# Side-chain changes in a minibinder against a RelE/ParE family toxin

The surface covered by the binder lay mainly near the C terminus of the target, where an arginine-rich loop runs into a short helix, and took in a second loop from the middle of the chain. The target was a type II toxin-antitoxin system RelE/ParE family toxin from Pseudomonadota, and the binder was an 81-residue miniprotein. All structures and effects on binding described here came from structure prediction, and none from laboratory measurement.

Target sequence: MKVVVHPAAADDLNNAADFYTSQASKQLGLALITEFENAALLLAENPELSTLWRAGTRRFILRRFPFNIVYCLFPDHIFVIAVAHQRRRPGYWRRRQ

Starting binder sequence: QLKEYNLFGFDYQFPEDDPIGMAMVKAAQDIAKESGNEEYPKSEEFKEKFEDLMMDVDELTDDPDEAYELLKEKLLELVNQ

This is the structural model for those sequences.
Amino acid sequence: MKVVVHPAAADDLNNAADFYTSQASKQLGLALITEFENAALLLAENPELSTLWRAGTRRFILRRFPFNIVYCLFPDHIFVIAVAHQRRRPGYWRRRQ
Amino acid sequence: QLKEYNLFGFDYQFPEDDPIGMAMVKAAQDIAKESGNEEYPKSEEFKEKFEDLMMDVDELTDDPDEAYELLKEKLLELVNQ
């Protein structure tokens, strides 16, 4: 199944990776990106792996980083709408749907 | 710029340029003060319900003043359970 990433979700990911790169190391920033990519592949193979959350969204929790992948499931693709830090107010991505 | 707020014993990040989010912070702080519950952390179950209420209000309105009033009303009901 194809994975489509909303531009704002791509910004979320890049901002988080930049944070870890600046505060720790380039290796840690790349590790976040790699974990996102591996999670996206897993979701593409198992689109209903995460349960429905709200308003047609699903939430996948990253293993090593305090971030969630927020996505919508369509018949032919997954639409990633946020890479959200677990402390961000819930629903800030609402208008990305 | 994200600022951290402790609401009902849990830490949340809100950008200062998020009027809906700031209205929610104010509503939560006001209810905690009015109900005399400022000093105690809530349960994980309460946290989940509080987060659901924030999402409910965000879905119902784009007006920060309405978001404040709606969340305050819903939180008052929740803390009185």
């Amino acid at each position: 199944m194809k994975v489509v990433v909303h531009p704002a979700a791509a910004d979320d990911l890049n901002n988080a990776a930049d944070f870890y790169t600046s505060q720790a190391s380039k290796q840690l920033g790349l590790a976040l990106i790699t974990e996102f990519e591996n999670a996206a592949l897993l979701l593409a193979e198992n689109p209903e792996l995460s349960t429905l959350w709200r308003a047609g969204t699903r939430r996948f929790i990253l293993r090593r980083f305090p971030f969630n992948i927020v996505y919508c499931l369509f018949p032919d693709h997954i639409f990633v709408i946020a890479v959200a830090h677990q402390r961000r107010r819930p629903g800030y991505w609402r208008r990305r749907q | 710029q994200l600022k951290e707020y402790n609401l009902f014993g849990f830490d949340y990040q809100f950008p200062e340029d998020d009027p809906i989010g700031m209205a929610m912070v104010k509503a939560a702080q006001d209810i905690a003060k009015e109900s005399g519950n400022e000093e105690y952390p809530k349960s994980e179950e309460f946290k989940e319900k509080f987060e659901d209420l924030m999402m409910d209000v965000d879905e119902l309105t784009d007006d920060p003043d309405e978001a404040y009033e709606l969340l305050k009303e819903k939180l008052l009901e929740l803390v009185n359970q």

In the starting model, the binder's second strand paired with the target backbone at Arg87 and Arg89, while its second helix lay against the target's Trp53, Arg54, Pro90 and Arg94. Each variant was built on the running best and compared with it. The binder contained no arginine, histidine or tryptophan, so those residues always belong to the target.

## Met55 to Asn

When Asn replaced the binder's Met55, predicted affinity for the target fell. The methionine, in the second helix, had packed against the target's Trp53, Arg54 and Pro90, whereas the variant could not be placed with confidence. A short polar amide was probably a poor substitute for a long nonpolar chain among these rings.

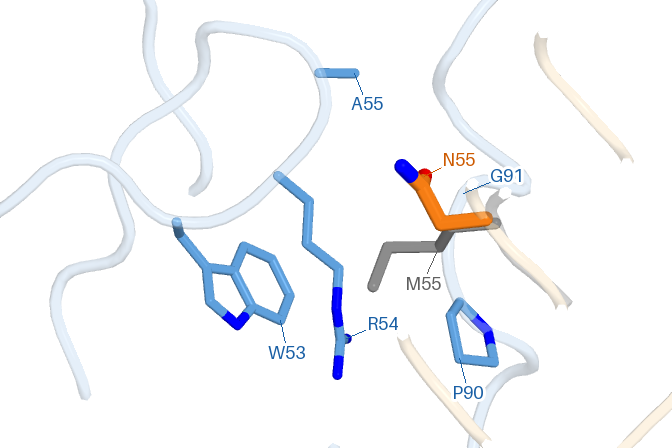
Met55 to Asn near the target's Trp53, Arg54 and Pro90, with the old side chain gray, the new one orange and target residues blue. Only one of the repeated predictions is pictured each time, with dashes for its possible hydrogen bonds; the description keeps to bonds found in a majority of the models.

## Glu4 to Pro and Met55 to Asp

Upon changing Glu4 to Pro and Met55 to Asp, the complex was predicted to form less readily, and no reliable arrangement emerged. Glu4, in the first strand, had made a salt bridge with Arg87, which proline cannot do, and Asp55 put a charge where methionine had packed. Either change could have been responsible.

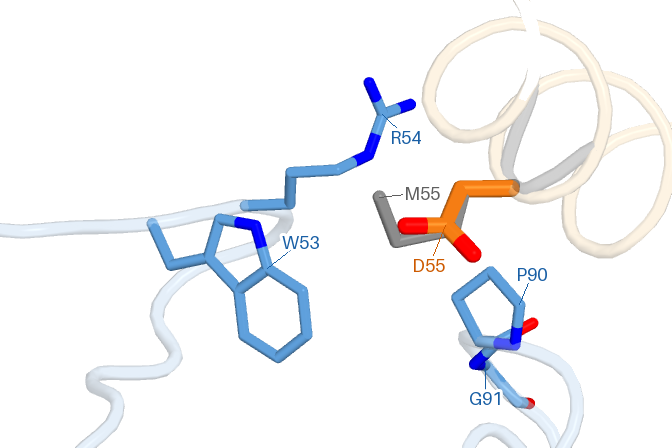
Met55 to Asp, laid onto the earlier design's pose, beside the target's Trp53, Arg54, Pro90 and Gly91.

## Val25 to Ala

With Ala in place of Val25, predicted binding rose. Neither residue, in the binder's first helix, made steady contact with the target. Elsewhere, the binder's Phe14 gained packing on Arg88 and Ile20 on Arg89, while Leu2 and Gln13 left Arg88 and Glu4 lost its salt bridge to Arg87. These exchanges did not clearly explain the gain, although alanine's preference for helices may have helped. Ala25 entered the running best.

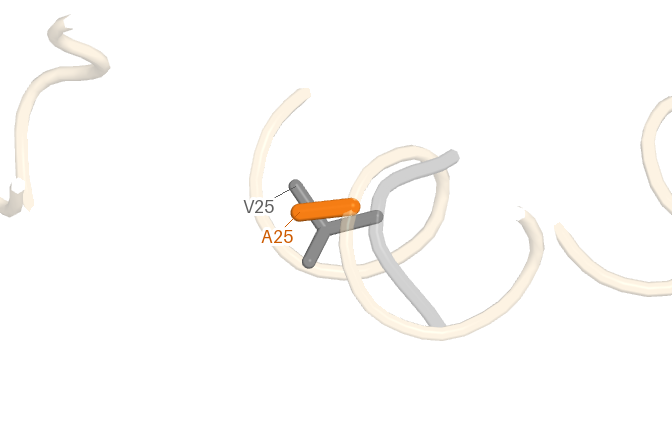
Val25 to Ala, with no target residue close enough to be drawn.

## Met55 to Asp

The modelled interface after changing Met55 to Asp alone was plausibly far less stable. In the running best, the methionine touched the target's Gly91 as well as Trp53, Arg54 and Pro90, but with aspartate the binder's position became uncertain. Even beside an arginine, a carboxylate apparently could not make up for that packing.

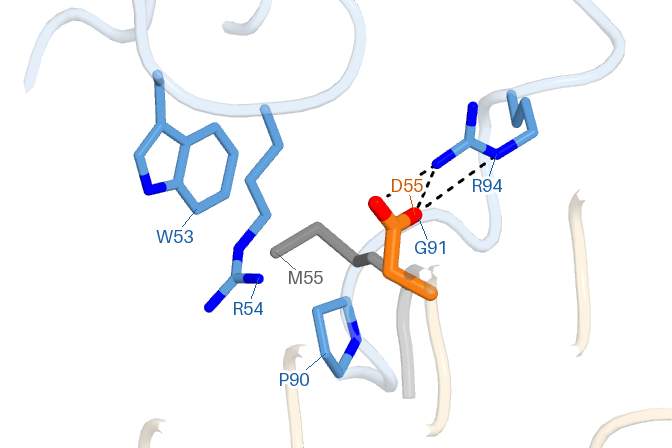
Met55 to Asp among the target's Trp53, Arg54, Pro90, Gly91 and Arg94.

## Asp56 to Lys

When Lys was put in place of Asp56, predicted affinity fell. This aspartate in the second helix had formed a salt bridge with Arg54, and the variant gave no dependable model of the complex. Reversing the charge presumably turned an attraction into a repulsion.

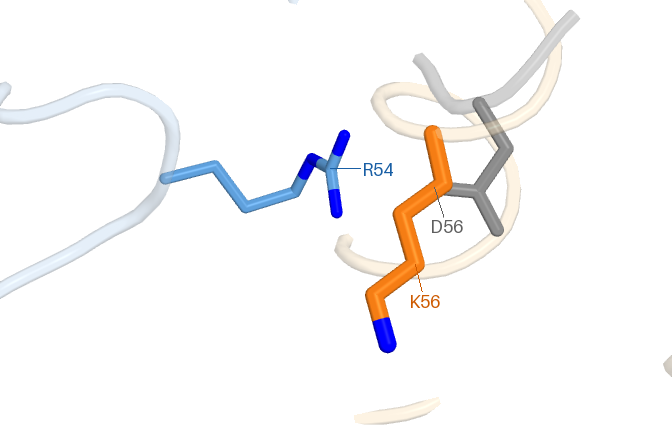
Asp56 to Lys beside the target's Arg54.

## Met55 to Asn

Upon changing Met55 to Asn, now alongside Ala25, the complex was predicted to form far less readily. A binder that had packed through methionine on the target's Trp53, Arg54, Pro90 and Gly91 could no longer be docked confidently. Because asparagine is neutral, the difficulty here seemed to be lost nonpolar bulk more than added charge.

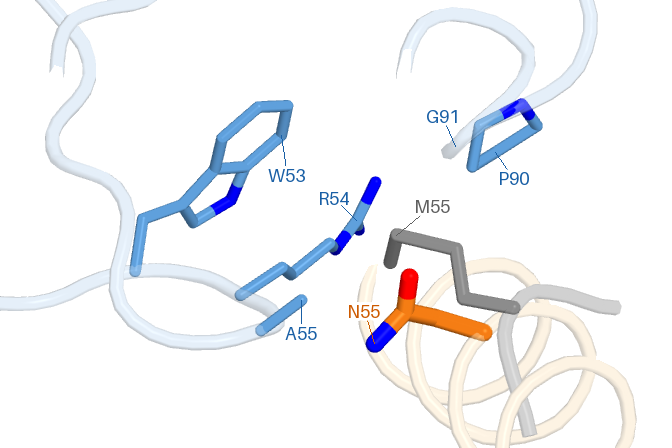
Met55 to Asn near the target's Trp53, Arg54, Ala55, Pro90 and Gly91.

## Tyr12 to Glu and Met24 to Asp

With Tyr12 changed to Glu and Met24 to Asp, predicted binding fell sharply, leaving no trustworthy pose. Tyr12, in the second strand, had only grazed Arg87 and Arg88, and Met24, in the first helix, had only brushed Arg89. Such light contacts hardly explained the loss. One or both residues may have supported the binder's own fold, a role that acids would fill poorly.

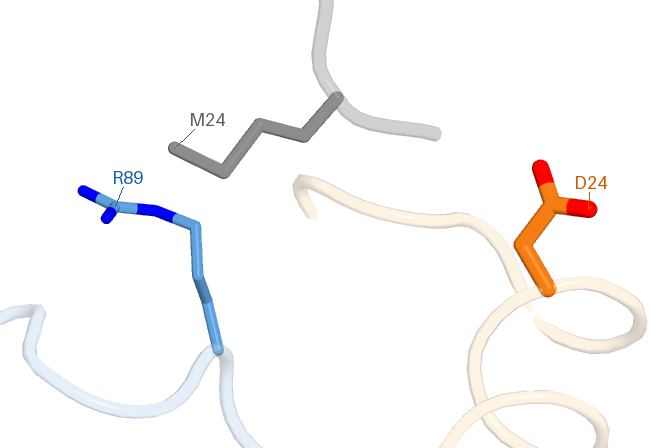
Met24 to Asp, laid onto the earlier design's pose, near the target's Arg89.

## Pro15 to Asp

The modelled interface after changing Pro15 to Asp was plausibly far more stable. The proline, in the second strand, had packed on Arg88, which the aspartate scarcely reached. The binder's Leu2 and Gln13 regained their packing on Arg88, and Gln13 recovered a backbone hydrogen bond with Arg89, while Phe14 left Arg88 and Ile20 left Arg89. Removing the rigid ring may have let the strand pair better, and a negative charge probably suited the basic surroundings. Asp15 joined Ala25 in the running best.

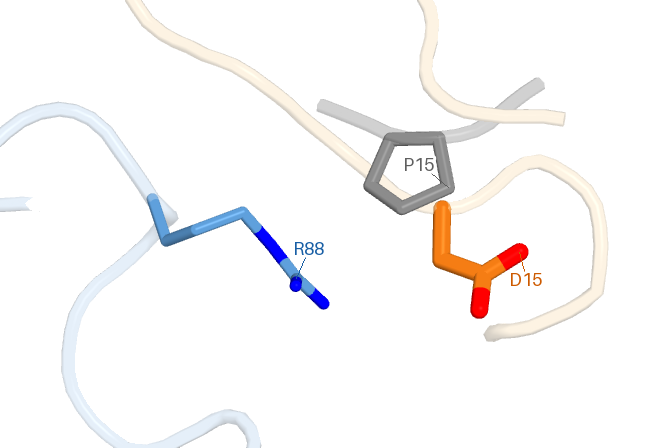
Pro15 to Asp beside the target's Arg88.

## Met55 to Asp

When Asp replaced Met55 in this new background, predicted affinity fell. The aspartate still touched Arg54 and made a salt bridge and a backbone hydrogen bond with Arg94, while the binder's Asp58 gained a salt bridge to Arg95. However, position 55 lost its packing on the target's Trp53 and Pro90, and the binder's Asp56 and Glu59 both lost their salt bridges to Arg54. Methionine thus appeared to seat the helix in a way that new ion pairs could not.

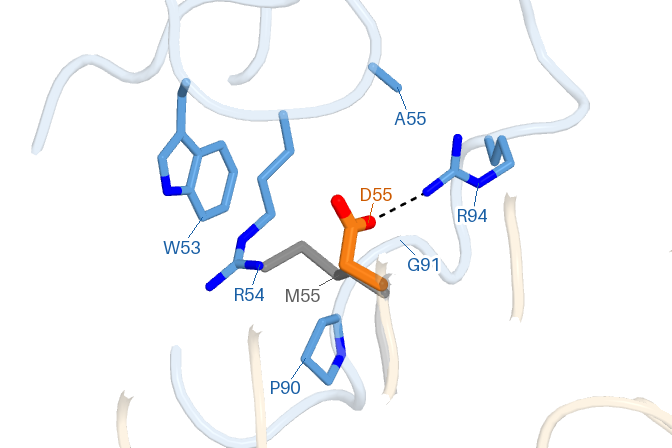
Met55 to Asp among the target's Trp53, Arg54, Pro90 and Arg94.

## Pro41 to Ala

Upon changing Pro41 to Ala, the complex was predicted to form about as readily. Neither residue in this binder loop touched the target steadily, and a new salt bridge from the binder's Asp58 to Arg95 brought no evident benefit. The running best kept its proline.

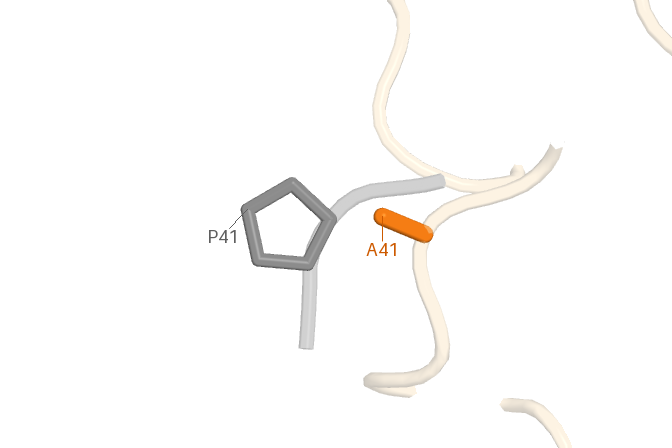
Pro41 to Ala, with no target residue within drawing range.

## Gln13 to Ser and Asp18 to Leu

With Gln13 changed to Ser and Asp18 to Leu, predicted binding fell. Serine preserved the strand's backbone hydrogen bonds to Arg87 and Arg89 and its packing on Arg88. In the following loop, leucine made no lasting contact where Asp18 had formed a salt bridge with Arg89. The binder's Tyr12 gained packing on the target's Pro90, and Asp15 paired with Arg88. The lost Asp18 bridge was the likelier cause, though neither change was tested alone.

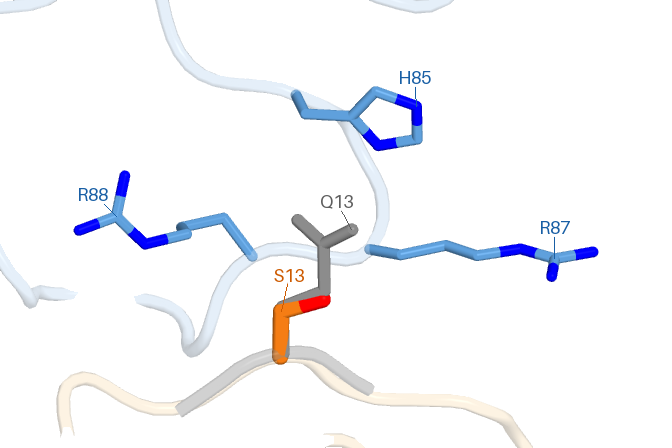
Gln13 to Ser beside the target's His85, Arg87 and Arg88.

## Gln13 to Asp and Met24 to Tyr

The modelled interface after changing Gln13 to Asp and Met24 to Tyr was plausibly about as stable as before. Asp13 kept the backbone bond to Arg87 and added packing and a salt bridge there, but gave up the backbone bond to Arg89 and the packing on Arg88. Tyr24 rested on Arg89 as methionine had. Gains and losses may have cancelled, and neither change was retained.

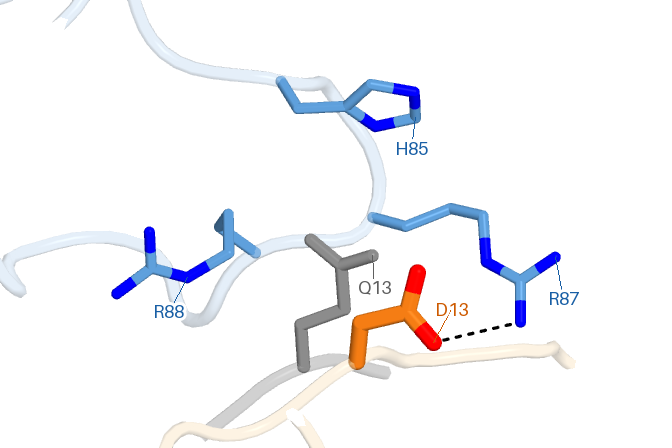
Gln13 to Asp beside the target's His85, Arg87 and Arg88.

## Asp52 to Ile and Met54 to Asp

When Ile replaced Asp52 and Asp replaced Met54 in the binder's second helix, predicted affinity fell steeply. Ile52 merely packed on the target's Arg54, where aspartate had made a salt bridge. Asp54 paired with Arg89, but the methionine's packing on the target's Pro90 was gone. The binder's Asp15 gained a bridge to Arg88, and Glu51 reached Trp53 and Arg59, while Gln13, Met24 and Asp58 lost packing on Arg88, Arg89 and Arg94, respectively. The helix seemed to need its original arrangement of acidic and nonpolar groups, but the two effects could not be separated.

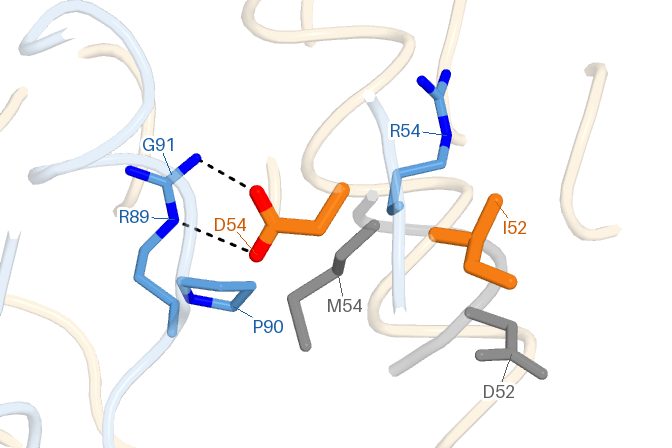
Met54 to Asp and Asp52 to Ile near the target's Arg54, Arg89, Pro90 and Gly91.

## Gln13 to Met and Asp58 to Thr

Upon changing Gln13 to Met and Asp58 to Thr, the complex was predicted to form more readily. Met13 kept both backbone hydrogen bonds and the contact with Arg88, and added packing on His85 and Arg87. In the second helix, Thr58 still packed on Arg94 and hydrogen-bonded to Arg89, replacing the aspartate's salt bridges to both and its backbone bond to Arg94. Broader packing along the strand may have outweighed the lost ion pairs, although the gain belonged to the two changes together. Both entered the running best.

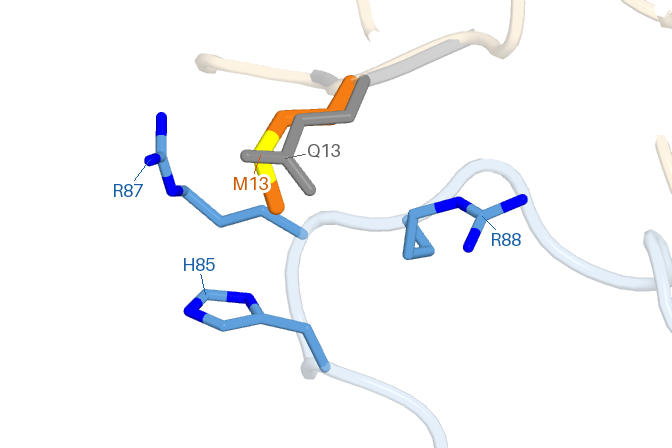
Gln13 to Met beside the target's His85, Arg87 and Arg88.

## Glu51 to Phe

With Phe in place of Glu51, predicted binding stayed about level. The glutamate, in the second helix, had packed on the target's Pro90, and the ring reached Trp53 as well. The binder's Asp15 gained a bridge to Arg88 and Thr58 touched the target's Gly91, but Met13 left Arg88. The extra aromatic contact offered no clear advantage, and Glu51 was kept.

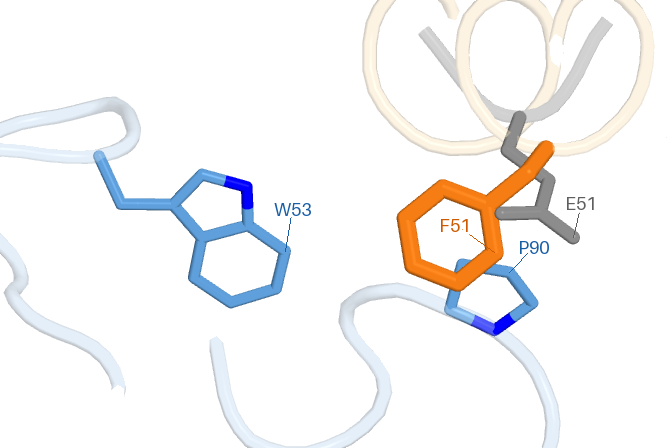
Glu51 to Phe beside the target's Trp53 and Pro90.

## Met13 to Pro

The modelled interface after changing Met13 to Pro was plausibly far less stable, and the binder could not be positioned reliably. Methionine had packed on His85, Arg87 and Arg88, with its backbone bonded to Arg87 and Arg89. Unlike the other residues tried here, proline lacks a backbone amide hydrogen, so it probably broke the strand pairing.

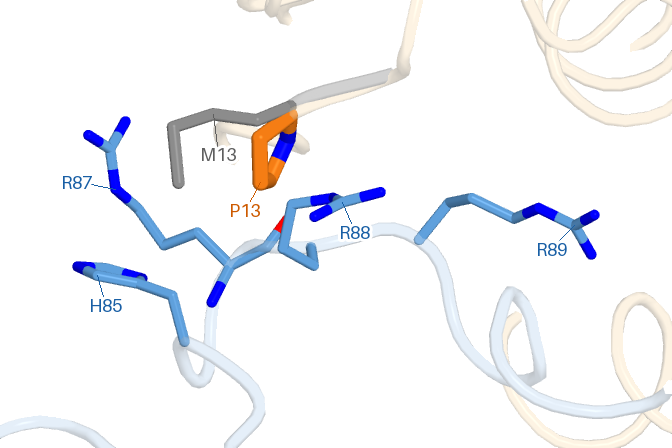
Met13 to Pro, laid onto the earlier design's pose, beside the target's His85, Arg87, Arg88 and Arg89.

## The resulting design and the target's preferences

The best design overall carried Val25 to Ala, Pro15 to Asp, Gln13 to Met and Asp58 to Thr. It was predicted to bind far better than the starting design, and its interface was modelled with confidence.

Final binder sequence: QLKEYNLFGFDYMFDEDDPIGMAMAKAAQDIAKESGNEEYPKSEEFKEKFEDLMMDVTELTDDPDEAYELLKEKLLELVNQ

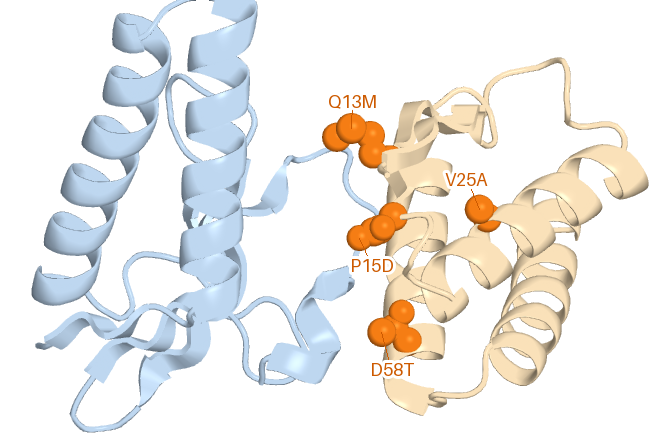
The whole final complex, with the target pale blue, the binder pale orange and the side chains that differ from the start as orange spheres.

The predictions favored a binder strand that paired with the target's Arg87 and Arg89 through the backbone of position 13. Methionine there also covered His85 and improved the design in combination with Thr58. Aspartate was preferred to proline at binder position 15, and alanine to valine at position 25, away from the interface.

On the second helix, the predictions favored a long nonpolar side chain at position 55, against the target's Arg54, Pro90, Gly91 and Trp93, and probably another at position 54, against Pro90. Acids surrounded this patch: the binder's Asp52, Asp56 and Glu59 paired with Arg54, Asp18 with Arg89, Glu4 with Arg87, and Asp62 with Arg95.

The predictions disfavored proline at binder position 13, asparagine or aspartate at 55, lysine at 56, and acids at 12 and 24 together. Although the target surface was strongly basic, extra salt bridges did not appear to repay the loss of nonpolar packing around its Pro90.